A glycine lies exposed on a helix of the target, a stress-response A/B barrel domain-containing protein from Myxococcia. With no side chain, it leaves a patch of backbone open among larger neighbours, several of them charged.

The target sequence is: MIERIVLFKLKEEHCNDAARAEFAERTRNDLGALKGVRSVSVGVPADEASEASWDISIVVRFDSMDDVRRYISDPEHRAYVDGYAAPRIEVRKAWNFEV

The binder is an antibody Fv with a heavy chain (HC) and a light chain (LC), and it starts as: VH: QVQLQQSGAELVRPGTSVKVSCKASGYTLKYSYTEWIKQRPGQGLEWIGVIYLDSDLTNYNEKFRVKATLTADKSSSTAYMQLSSLTSDDSAVYFCARAPRYYWGQGTLVTVSA VL: DIVMTQAAPSVPVTPGESVSISCRSSKSLVDDDGFSDLFWFLQRPGQSPQVLIYRATERASGVPDRFSGSGSGTAFTLRISRVEAEDVGVYYCMQGLEPPHTFGSGTRLEIK

Structure prediction before any mutation:
């Protein structure tokens, strides 16, 4: 079981409640439908201190690292990352954990 | 397969503007985006900028920020590039490419002649 | 801006033999997923460029397996085995890691 965690800091023009909510909703729908994804959870900041740190959290679960590698290379995942997320984000960090 | 059709060659005078179109047909990925590339005769490739058709967001190479304006009409799957205040340095072939899989248009020759 | 360097402006090759084309970047192209965001394109005479390789190593659909990409970080190689006459053209590397996306100056493949 692999838990992949991704954090985004959005570009300043997108650091508002409406933009975060839209981003989160698209991310849930687009990533949740991808092959090999067991679950996806997408969050927005719950308080002002958290807003100062990161704007979007993504937790995705997979059966194995093989599934993570296929997901990362999936053309639909690449389209989301390169075509939707990239123009809106300032910083991206990602980790894979065994759970 | 995605096919990109660009508008035809342009012969224009210095100080004027030109608008190049790039129409995509066939299947495209949900979040595909259009990049524009300049190639002077016998020279290499130079990235102008990108437009994200879903949102109209843009990002420009600073060298072209004043020169180029990128727009799109997502209903017709067409991207546009307007070049302003043309000089002889703007004479080149201009390509559009539909990313992230990089399908290229055939190129549009722009010739700026006094 | 990330500078992309293709040191060889041209490489000659005898048909049927293999050739390697080098590309270097001024900065690591490794993204947060561990992939190098490096593309290879071929521009045949009188044509627009076509993609050969994504992310340094992934061959594009329809590209023959005699084309292969290798390398990571700042140093990359495109290998062409069993070179054919139709492989003649200019090969460009491009980084897609951060705007502005930048190209190498190109390496012309010449059949001897």
């Amino acid at each position: 079981m692999i838990e992949r965690i991704v954090l985004f800091k959005l570009k300043e023009e997108h650091c508002n409640d409406a933009a975060r909510a839209e981003f989160a909703e698209r991310t849930r729908n687009d990533l949740g439908a991808l092959k090999g994804v067991r679950s996806v959870s997408v969050g927005v900041p719950a308080d002002e201190a958290s807003e100062a740190s990161w704007d979007i959290s993504i937790v995705v679960r997979f059966d194995s690292m093989d599934d993570v590698r296929r997901y990362i290379s999936d053309p639909e995942h690449r389209a989301y990352v390169d075509g939707y997320a990239a123009p809106r984000i300032e910083v991206r960090k990602a980790w894979n954990f065994e759970v | 397969q995605v096919q990109l059709q660009q508008s035809g060659a342009e012969l224009v005078r210095p100080g004027t503007s030109v608008k190049v179109s790039c129409k995509a047909s066939g299947y495209t990925l949900k979040y595909s985006y259009t990049e524009w590339i300049k190639q002077r005769p016998g020279q290499g490739l130079e990235w102008i900028g990108v437009i994200y058709l879903d949102s109209d967001l843009t990002n420009y190479n600073e060298k072209f920020r004043v020169k180029a304006t990128l727009t799109a009409d997502k209903s017709s799957s067409t991207a546009y590039m307007q070049l302003s205040s043309l000089t002889s340095d703007d004479s080149a072939v201009y390509f559009c490419a539909r990313a992230p899989r990089y399908y290229w248009g055939q190129g549009t020759l722009v010739t700026v002649s006094a | 801006d990330i500078v992309m360097t293709q040191a060889a402006p041209s490489v000659p090759v005898t048909p049927g033999e293999s050739v390697s084309i080098s590309c270097r970047s001024s900065k690591s192209l490794v993204d947060d997923d561990g992939f190098s965001d490096l593309f290879w394109f071929l521009q045949r005479p009188g044509q627009s460029p076509q993609v050969l390789i994504y992310r340094a190593t992934e061959r594009a659909s329809g590209v023959p397996d005699r084309f292969s990409g290798s390398g990571s970080g700042t140093a990359f190689t495109l290998r062409i085995s069993r070179v054919e006459a139709e492989d003649v053209g200019v090969y460009y590397c491009m980084q897609g890691l951060e705007p502005p996306h930048t190209f190498g100056s190109g390496t012309r493949l010449e059949i001897k």

Every structure here is computed, and every verdict on binding comes from a prediction of the interface, not an experiment. Numbering runs sequentially along each chain. Binder residues are marked HC or LC, and unmarked residues belong to the target.

The glycine is Gly83. At the outset, the first two HC loops cover it and the surrounding helical surface, while the first LC loop reaches toward Arg4, Arg78 and Arg92. Each design is compared with the best so far, the working design.

## Two tyrosines and an aspartate

HC Tyr31 hydrogen-bonds to Asp30 and rests against Ala79, Tyr80, Gly83 and Tyr84. HC Tyr33 lies on Asp82 and Gly83, while LC Asp31 has no lasting target contact. What happens with HC Tyr31Phe, HC Tyr33Arg and LC Asp31Pro together?

The modelled interaction gets much weaker, and no reliable complex emerges. A hydrogen-bonding hydroxyl, an aromatic ring and an acid all disappear at once, so the blame cannot be assigned.

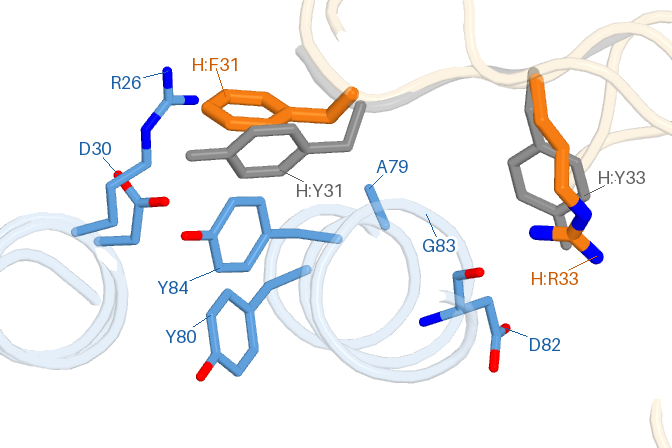
HC Tyr31Phe and HC Tyr33Arg are overlaid on the earlier pose near Asp30, Asp82 and Gly83, with old side chains gray, new ones orange and target residues blue. Only one of the repeated predictions is pictured each time, with dashes for its possible hydrogen bonds; a bond that most other predictions lack is treated as absent in the text.

## A leucine in CDR-H1

HC Leu29 leans on Pro75 and Ala79. How much does HC Leu29Ser, a change to a small polar residue, matter?

It is predicted to be neutral, and the starting sequence remains the working design. Serine only grazes Ala79, which suggests that the leucine's hydrophobic contact contributes little.

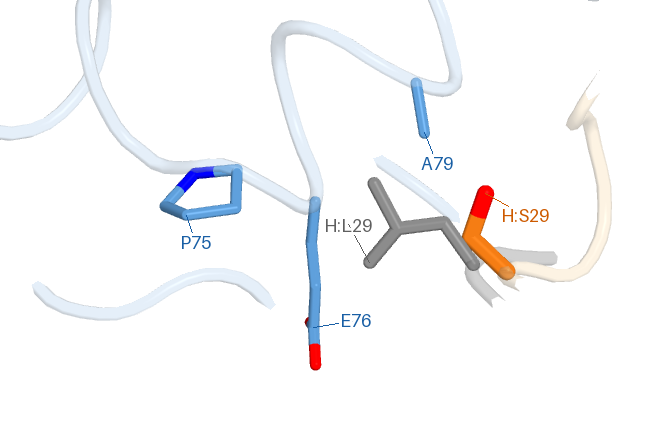
HC Leu29Ser is shown with Pro75, Glu76 and Ala79.

## Lysine beside Asp82

HC Tyr33 covers Gly83 and the acidic Asp82. Does HC Tyr33Lys, which brings an opposite charge, suit this spot?

Predicted affinity falls, and the model cannot place the binder with confidence. A flexible, charged chain probably covers exposed backbone less well than a flat ring does, even with an acid nearby.

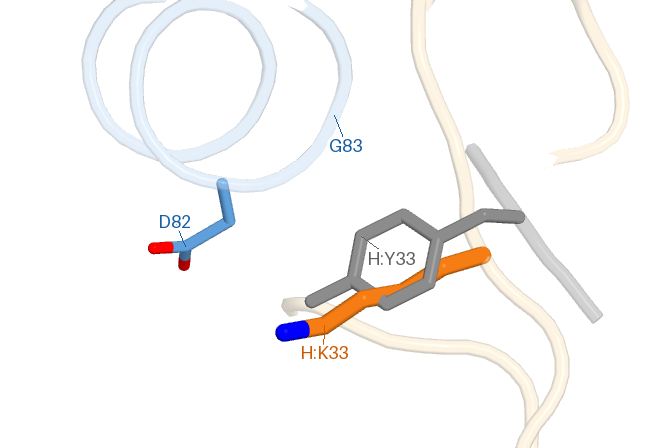
HC Tyr33Lys is shown with Asp82 and Gly83.

## An amide in CDR-H2

HC Asp54 just brushes Arg26. What follows from HC Asp54Gln?

This design is far less likely to bind, by the model, and has no dependable pose. So faint a contact hardly explains the drop. One possibility is that the negative charge matters at a distance, since this loop faces both Arg26 and Arg88.

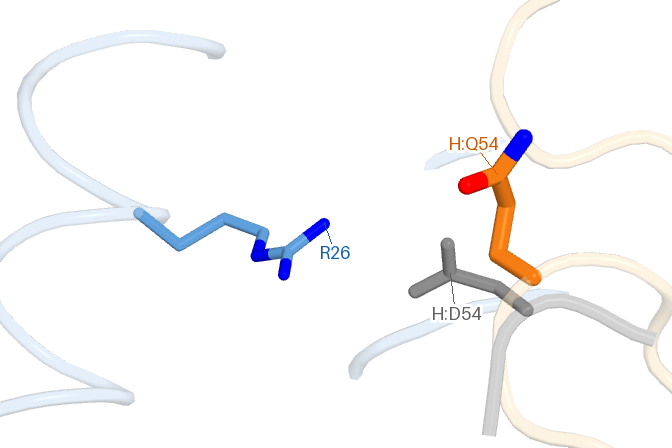
HC Asp54Gln is shown with Arg26.

## Glycine, isoleucine and proline

HC Leu29 touches Pro75 and Ala79, HC Tyr31 reaches from Asp30 to Tyr84, and LC Asp32 sits against Arg92. How do HC Leu29Gly, HC Tyr31Ile and LC Asp32Pro fare?

The combination is predicted to be deleterious, with the docking left uncertain. Isoleucine offers neither the tyrosine's broad face nor its hydrogen bond, but the glycine and proline could also disturb their loops.

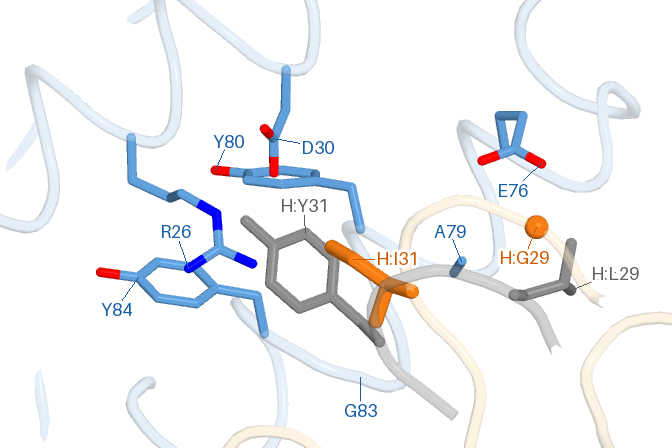
HC Tyr31Ile and HC Leu29Gly are shown with target residues including Asp30, Ala79, Gly83 and Tyr84.

## Two close relatives and a charge reversal

HC Tyr33 lies on Asp82 and Gly83, HC Leu57 meets Pro87 and Arg88, and LC Asp37 has no steady partner on the target. What do HC Tyr33Phe, HC Leu57Ile and LC Asp37Arg do?

Predicted affinity rises sharply, and all three mutations enter the working design. The phenylalanine and isoleucine keep their predecessors' contacts. LC Arg37 forms a salt bridge with Asp82, despite coming close to the like-charged Arg78, and HC Asp54 gains a salt bridge with Arg88. Better charge pairing is a plausible reason, though no mutation is tested alone.

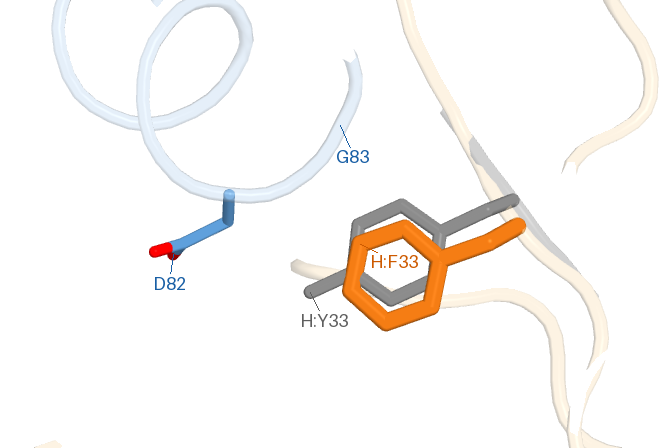
HC Tyr33Phe is shown with Asp82 and Gly83.

## Arginine beside Asp82

HC Phe33 now covers Asp82 and Gly83. Arginine has a flat end as well as a positive charge, so how does HC Phe33Arg compare?

The mutation is predicted to be severely damaging, and no convincing pose is found. Together with the lysine result, this suggests that the position needs a neutral ring more than a partner for Asp82.

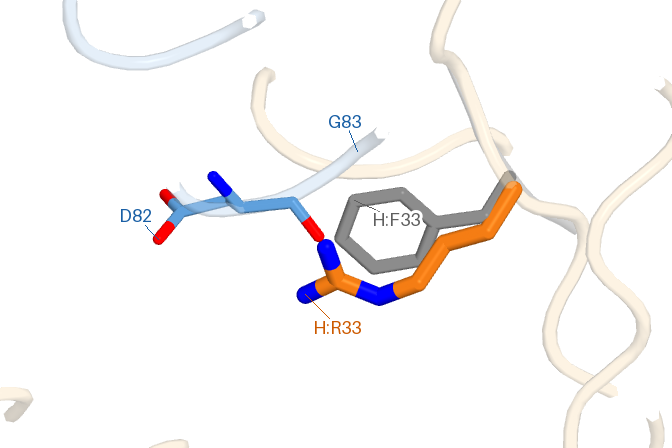
HC Phe33Arg is overlaid on the earlier pose beside Asp82 and Gly83.

## Three basic residues and a serine

HC Tyr31 now hydrogen-bonds to both Arg26 and Asp30, HC Phe33 covers Gly83, and HC Ile57 meets Pro87 and Arg88. LC Asp33 touches Ile72 and forms salt bridges with Arg4, Arg78 and Arg92. What comes of HC Tyr31Arg, HC Phe33Lys, HC Ile57Arg and LC Asp33Ser?

The modelled interaction weakens greatly, and the binder has no settled placement. Adding three positive charges and removing an acid probably clashes with this arginine-rich surface, and two rings are lost as well.

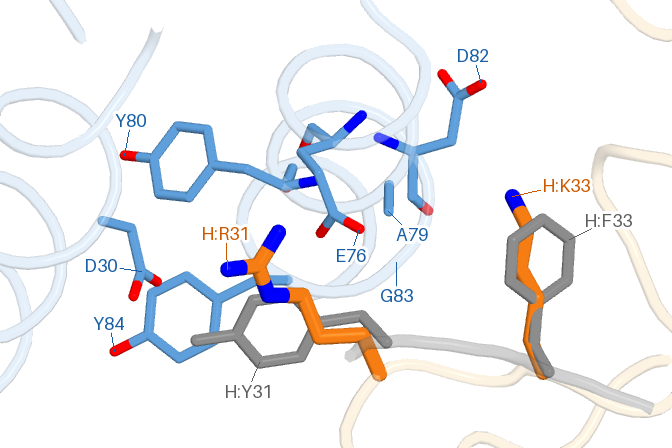
HC Tyr31Arg and HC Phe33Lys are overlaid on the earlier pose near Asp30, Asp82, Gly83 and Tyr84.

## A leucine in CDR-L3

LC Leu97 makes no persistent contact with the target. Does LC Leu97Val change anything?

Predicted affinity holds about level, and the mutation is not kept. Valine makes no steady contact either, so the position probably matters little to the interface.

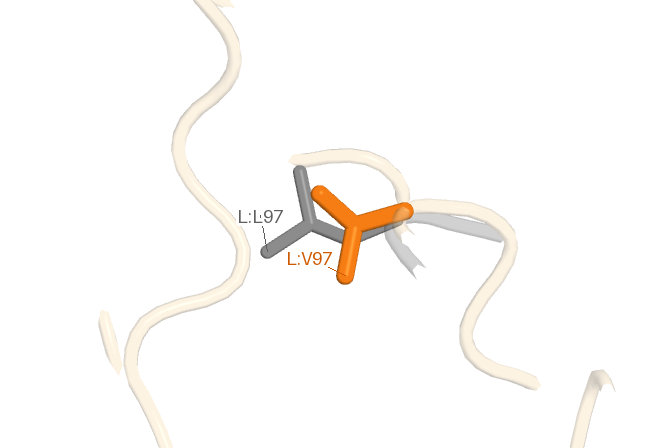
LC Leu97Val is shown, with no target residue near enough to draw.

## Proline in CDR-H1

HC Ser32 sits between HC Tyr31 and HC Phe33 but has no stable target contact itself. What does HC Ser32Pro do?

It is predicted to be strongly beneficial and joins the working design. Contacts do not explain this: proline gains none, HC Tyr31 leaves Ala79, and HC Asp54 loses its salt bridge with Arg88. Because proline restricts the backbone, it may hold the two neighbouring rings in a shape that fits the helix.

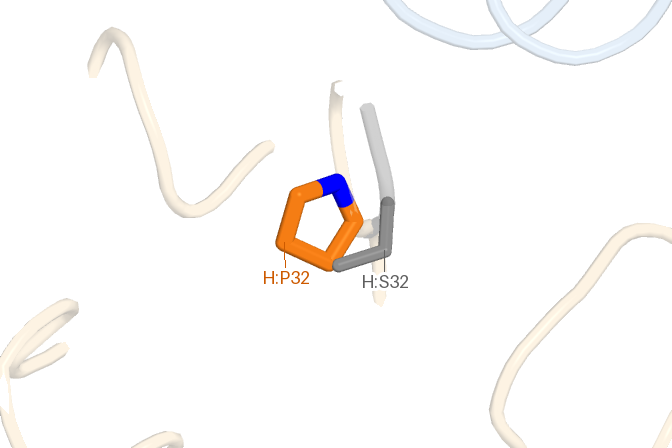
HC Ser32Pro is shown, with no target residue close enough to appear.

## Changes across four loops

HC Asp54, HC Arg101, LC Leu29 and LC Leu97 all lack steady target contacts at this point. What is the effect of HC Asp54Glu, HC Arg101Pro, LC Leu29Val and LC Leu97Val?

The design is more likely to bind, by the model, and all four mutations are carried forward. HC Glu54 lightly touches Arg26, the other three still make no lasting contact, and LC Asp31 gains a salt bridge with Arg78. That bridge or the reduced positive charge may help. The individual shares are unknown, although LC Leu97Val was neutral by itself earlier.

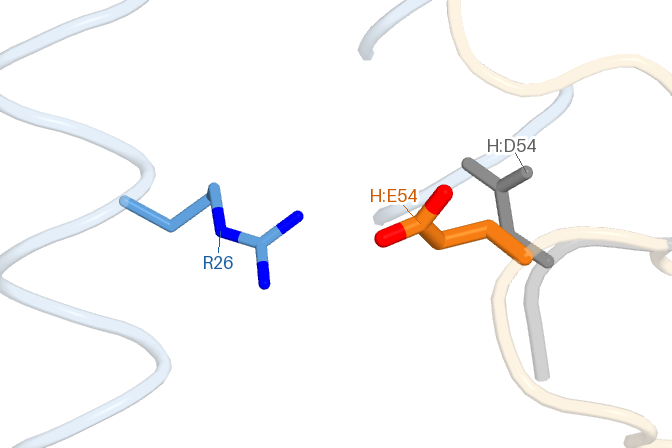
HC Asp54Glu is shown with Arg26.

## Four hydrophobic exchanges

HC Phe33 lies on Asp82 and Gly83, HC Ile57 on Pro87 and Arg88, and LC Phe35 on Ile72 and Arg78. LC Val29 has no regular contact. How do HC Phe33Trp, HC Ile57Leu, LC Val29Leu and LC Phe35Leu turn out?

Predicted affinity falls steeply, and the pose becomes unreliable. Two mutations restore leucines present in earlier well-docked designs, so suspicion falls on the others. Tryptophan may be too bulky over Gly83, or LC Leu35 may poorly replace a ring.

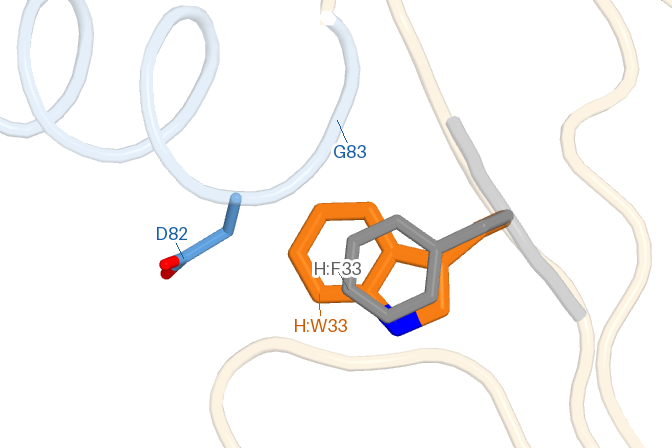
HC Phe33Trp is overlaid on the earlier pose beside Asp82 and Gly83.

## A tyrosine in CDR-H2

HC Tyr52 rests on Gly83 and Pro87. Can leucine do the same job in HC Tyr52Leu?

The mutation is predicted to be highly deleterious. Leucine still touches both residues, and HC Glu54 even gains a salt bridge with Arg26, but HC Phe33 loses contact with Gly83. The tyrosine probably both supplies a flat surface and supports that neighbouring ring.

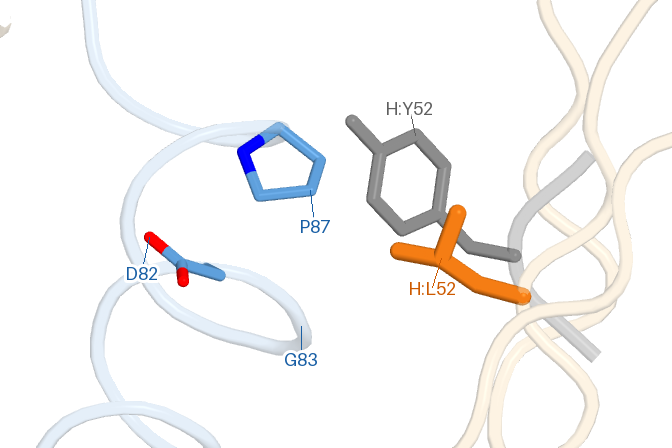
HC Tyr52Leu is shown with Asp82, Gly83 and Pro87.

## Around Arg78

LC Phe35 lies against Ile72 and Arg78, LC Arg55 brings a like charge close to Arg78, and HC Glu54 skims Arg26. What results from HC Glu54Asp, LC Phe35Pro and LC Arg55Tyr?

The modelled interaction gets weaker. LC Tyr55 settles against Arg78 and hydrogen-bonds to Asp82, LC Asp31 gains a salt bridge with Arg92, and HC Asp54 still skims Arg26. However, LC Pro35 scarcely reaches Ile72 or Arg78, LC Asp33 leaves Ile72, and HC Tyr31 no longer rests on Arg26. The lost packing may outweigh the gains, leaving the value of LC Tyr55 alone unknown.

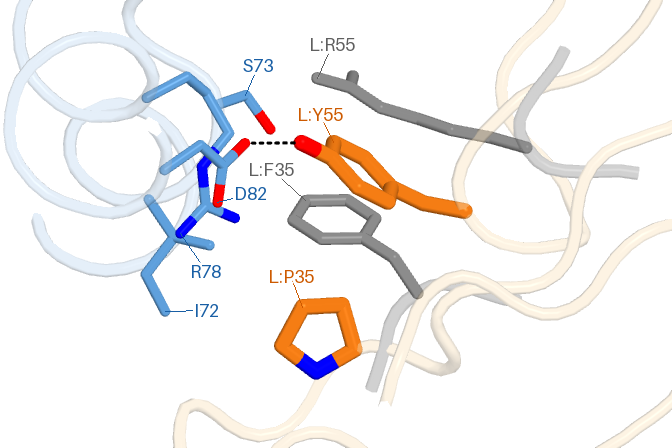
LC Phe35Pro and LC Arg55Tyr are shown with Ile72, Ser73, Arg78 and Asp82.

## A serine near Arg88

HC Ser55 makes only glancing contact with Arg88. What does the much larger side chain of HC Ser55Tyr bring?

Predicted affinity falls. The tyrosine hydrogen-bonds to Arg26 and lies against Tyr84 and Arg88, so the contacts do not account for the result. Its bulk may strain the loop or displace water from the arginines at a cost.

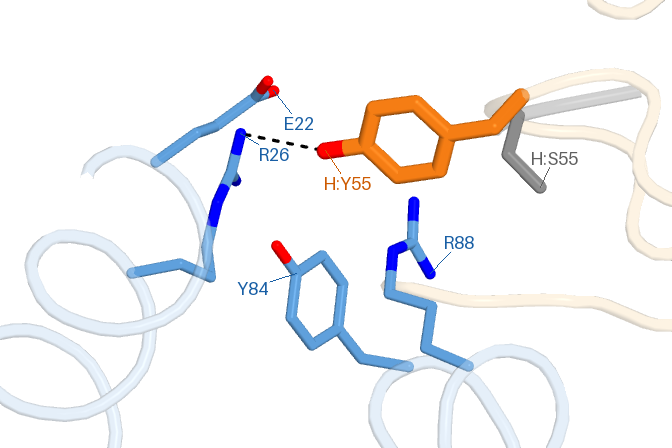
HC Ser55Tyr is shown with Glu22, Arg26, Tyr84 and Arg88.

## Aromatic and polar exchanges

HC Phe33 and HC Tyr52 share Gly83, HC Glu54 grazes Arg26, and LC Phe35 meets Ile72 and Arg78. What happens with HC Phe33Arg, HC Tyr52Thr, HC Glu54Tyr and LC Phe35Ser?

The set is predicted to be very damaging and yields no trustworthy complex. HC Phe33Arg was harmful alone and may suffice, although two more rings and an acid are also removed.

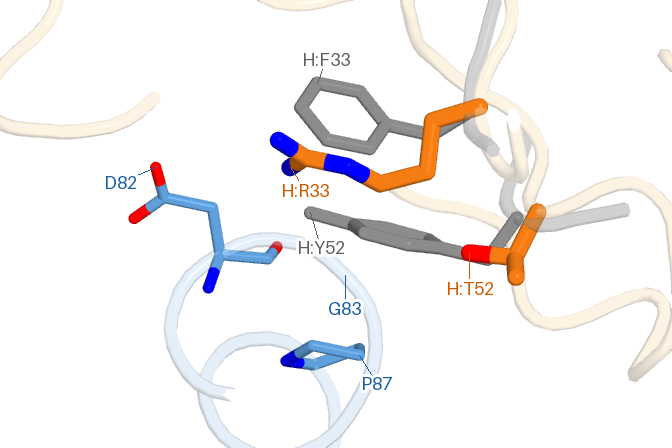
HC Phe33Arg and HC Tyr52Thr are overlaid on the earlier pose near Asp82, Gly83 and Pro87.

## What this target wants

The best design carries HC Ser32Pro, Tyr33Phe, Asp54Glu, Leu57Ile and Arg101Pro, with LC Leu29Val, Asp37Arg and Leu97Val. Its interface is modelled with confidence, and it is predicted to bind far better than the start.

Its sequence is: VH: QVQLQQSGAELVRPGTSVKVSCKASGYTLKYPFTEWIKQRPGQGLEWIGVIYLESDITNYNEKFRVKATLTADKSSSTAYMQLSSLTSDDSAVYFCARAPPYYWGQGTLVTVSA VL: DIVMTQAAPSVPVTPGESVSISCRSSKSVVDDDGFSRLFWFLQRPGQSPQVLIYRATERASGVPDRFSGSGSGTAFTLRISRVEAEDVGVYYCMQGVEPPHTFGSGTRLEIK

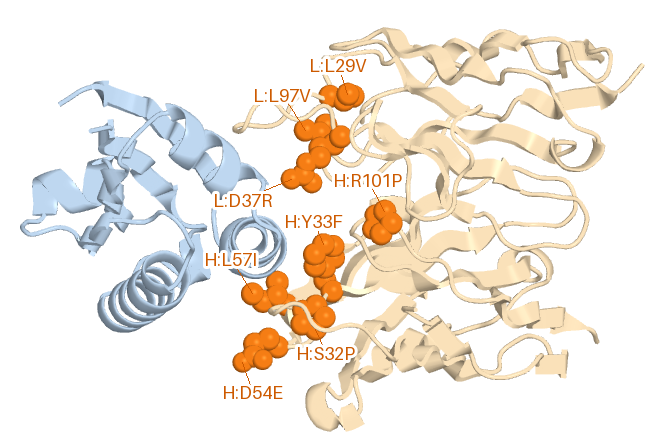
The whole final complex shows the target in pale blue and the binder in pale orange, with side chains that differ from the start as orange spheres.

The predictions favor aromatic rings around Gly83: HC Tyr31, HC Phe33 and HC Tyr52, with HC Pro32 probably bracing the loop. The evidence is most direct at HC 33 and HC 52, since HC Tyr31 is only ever changed alongside other residues. HC Ile57 covers Pro87 and Arg88, and LC Phe35 covers Ile72 and Arg78.

Around these rings, the predictions favor matched charges. LC Asp33 meets Arg4, Arg78 and Arg92, LC Asp31 meets Arg78, and HC 54 appears to need an acid. The basic HC Lys30 and LC Arg37 pair with Asp30 and Asp82, respectively. HC 29 and LC 97 tolerate smaller residues.

The predictions argue against a positive charge at HC 33, leucine in place of HC Tyr52, a neutral amide at HC 54 and a bulky ring at HC 55.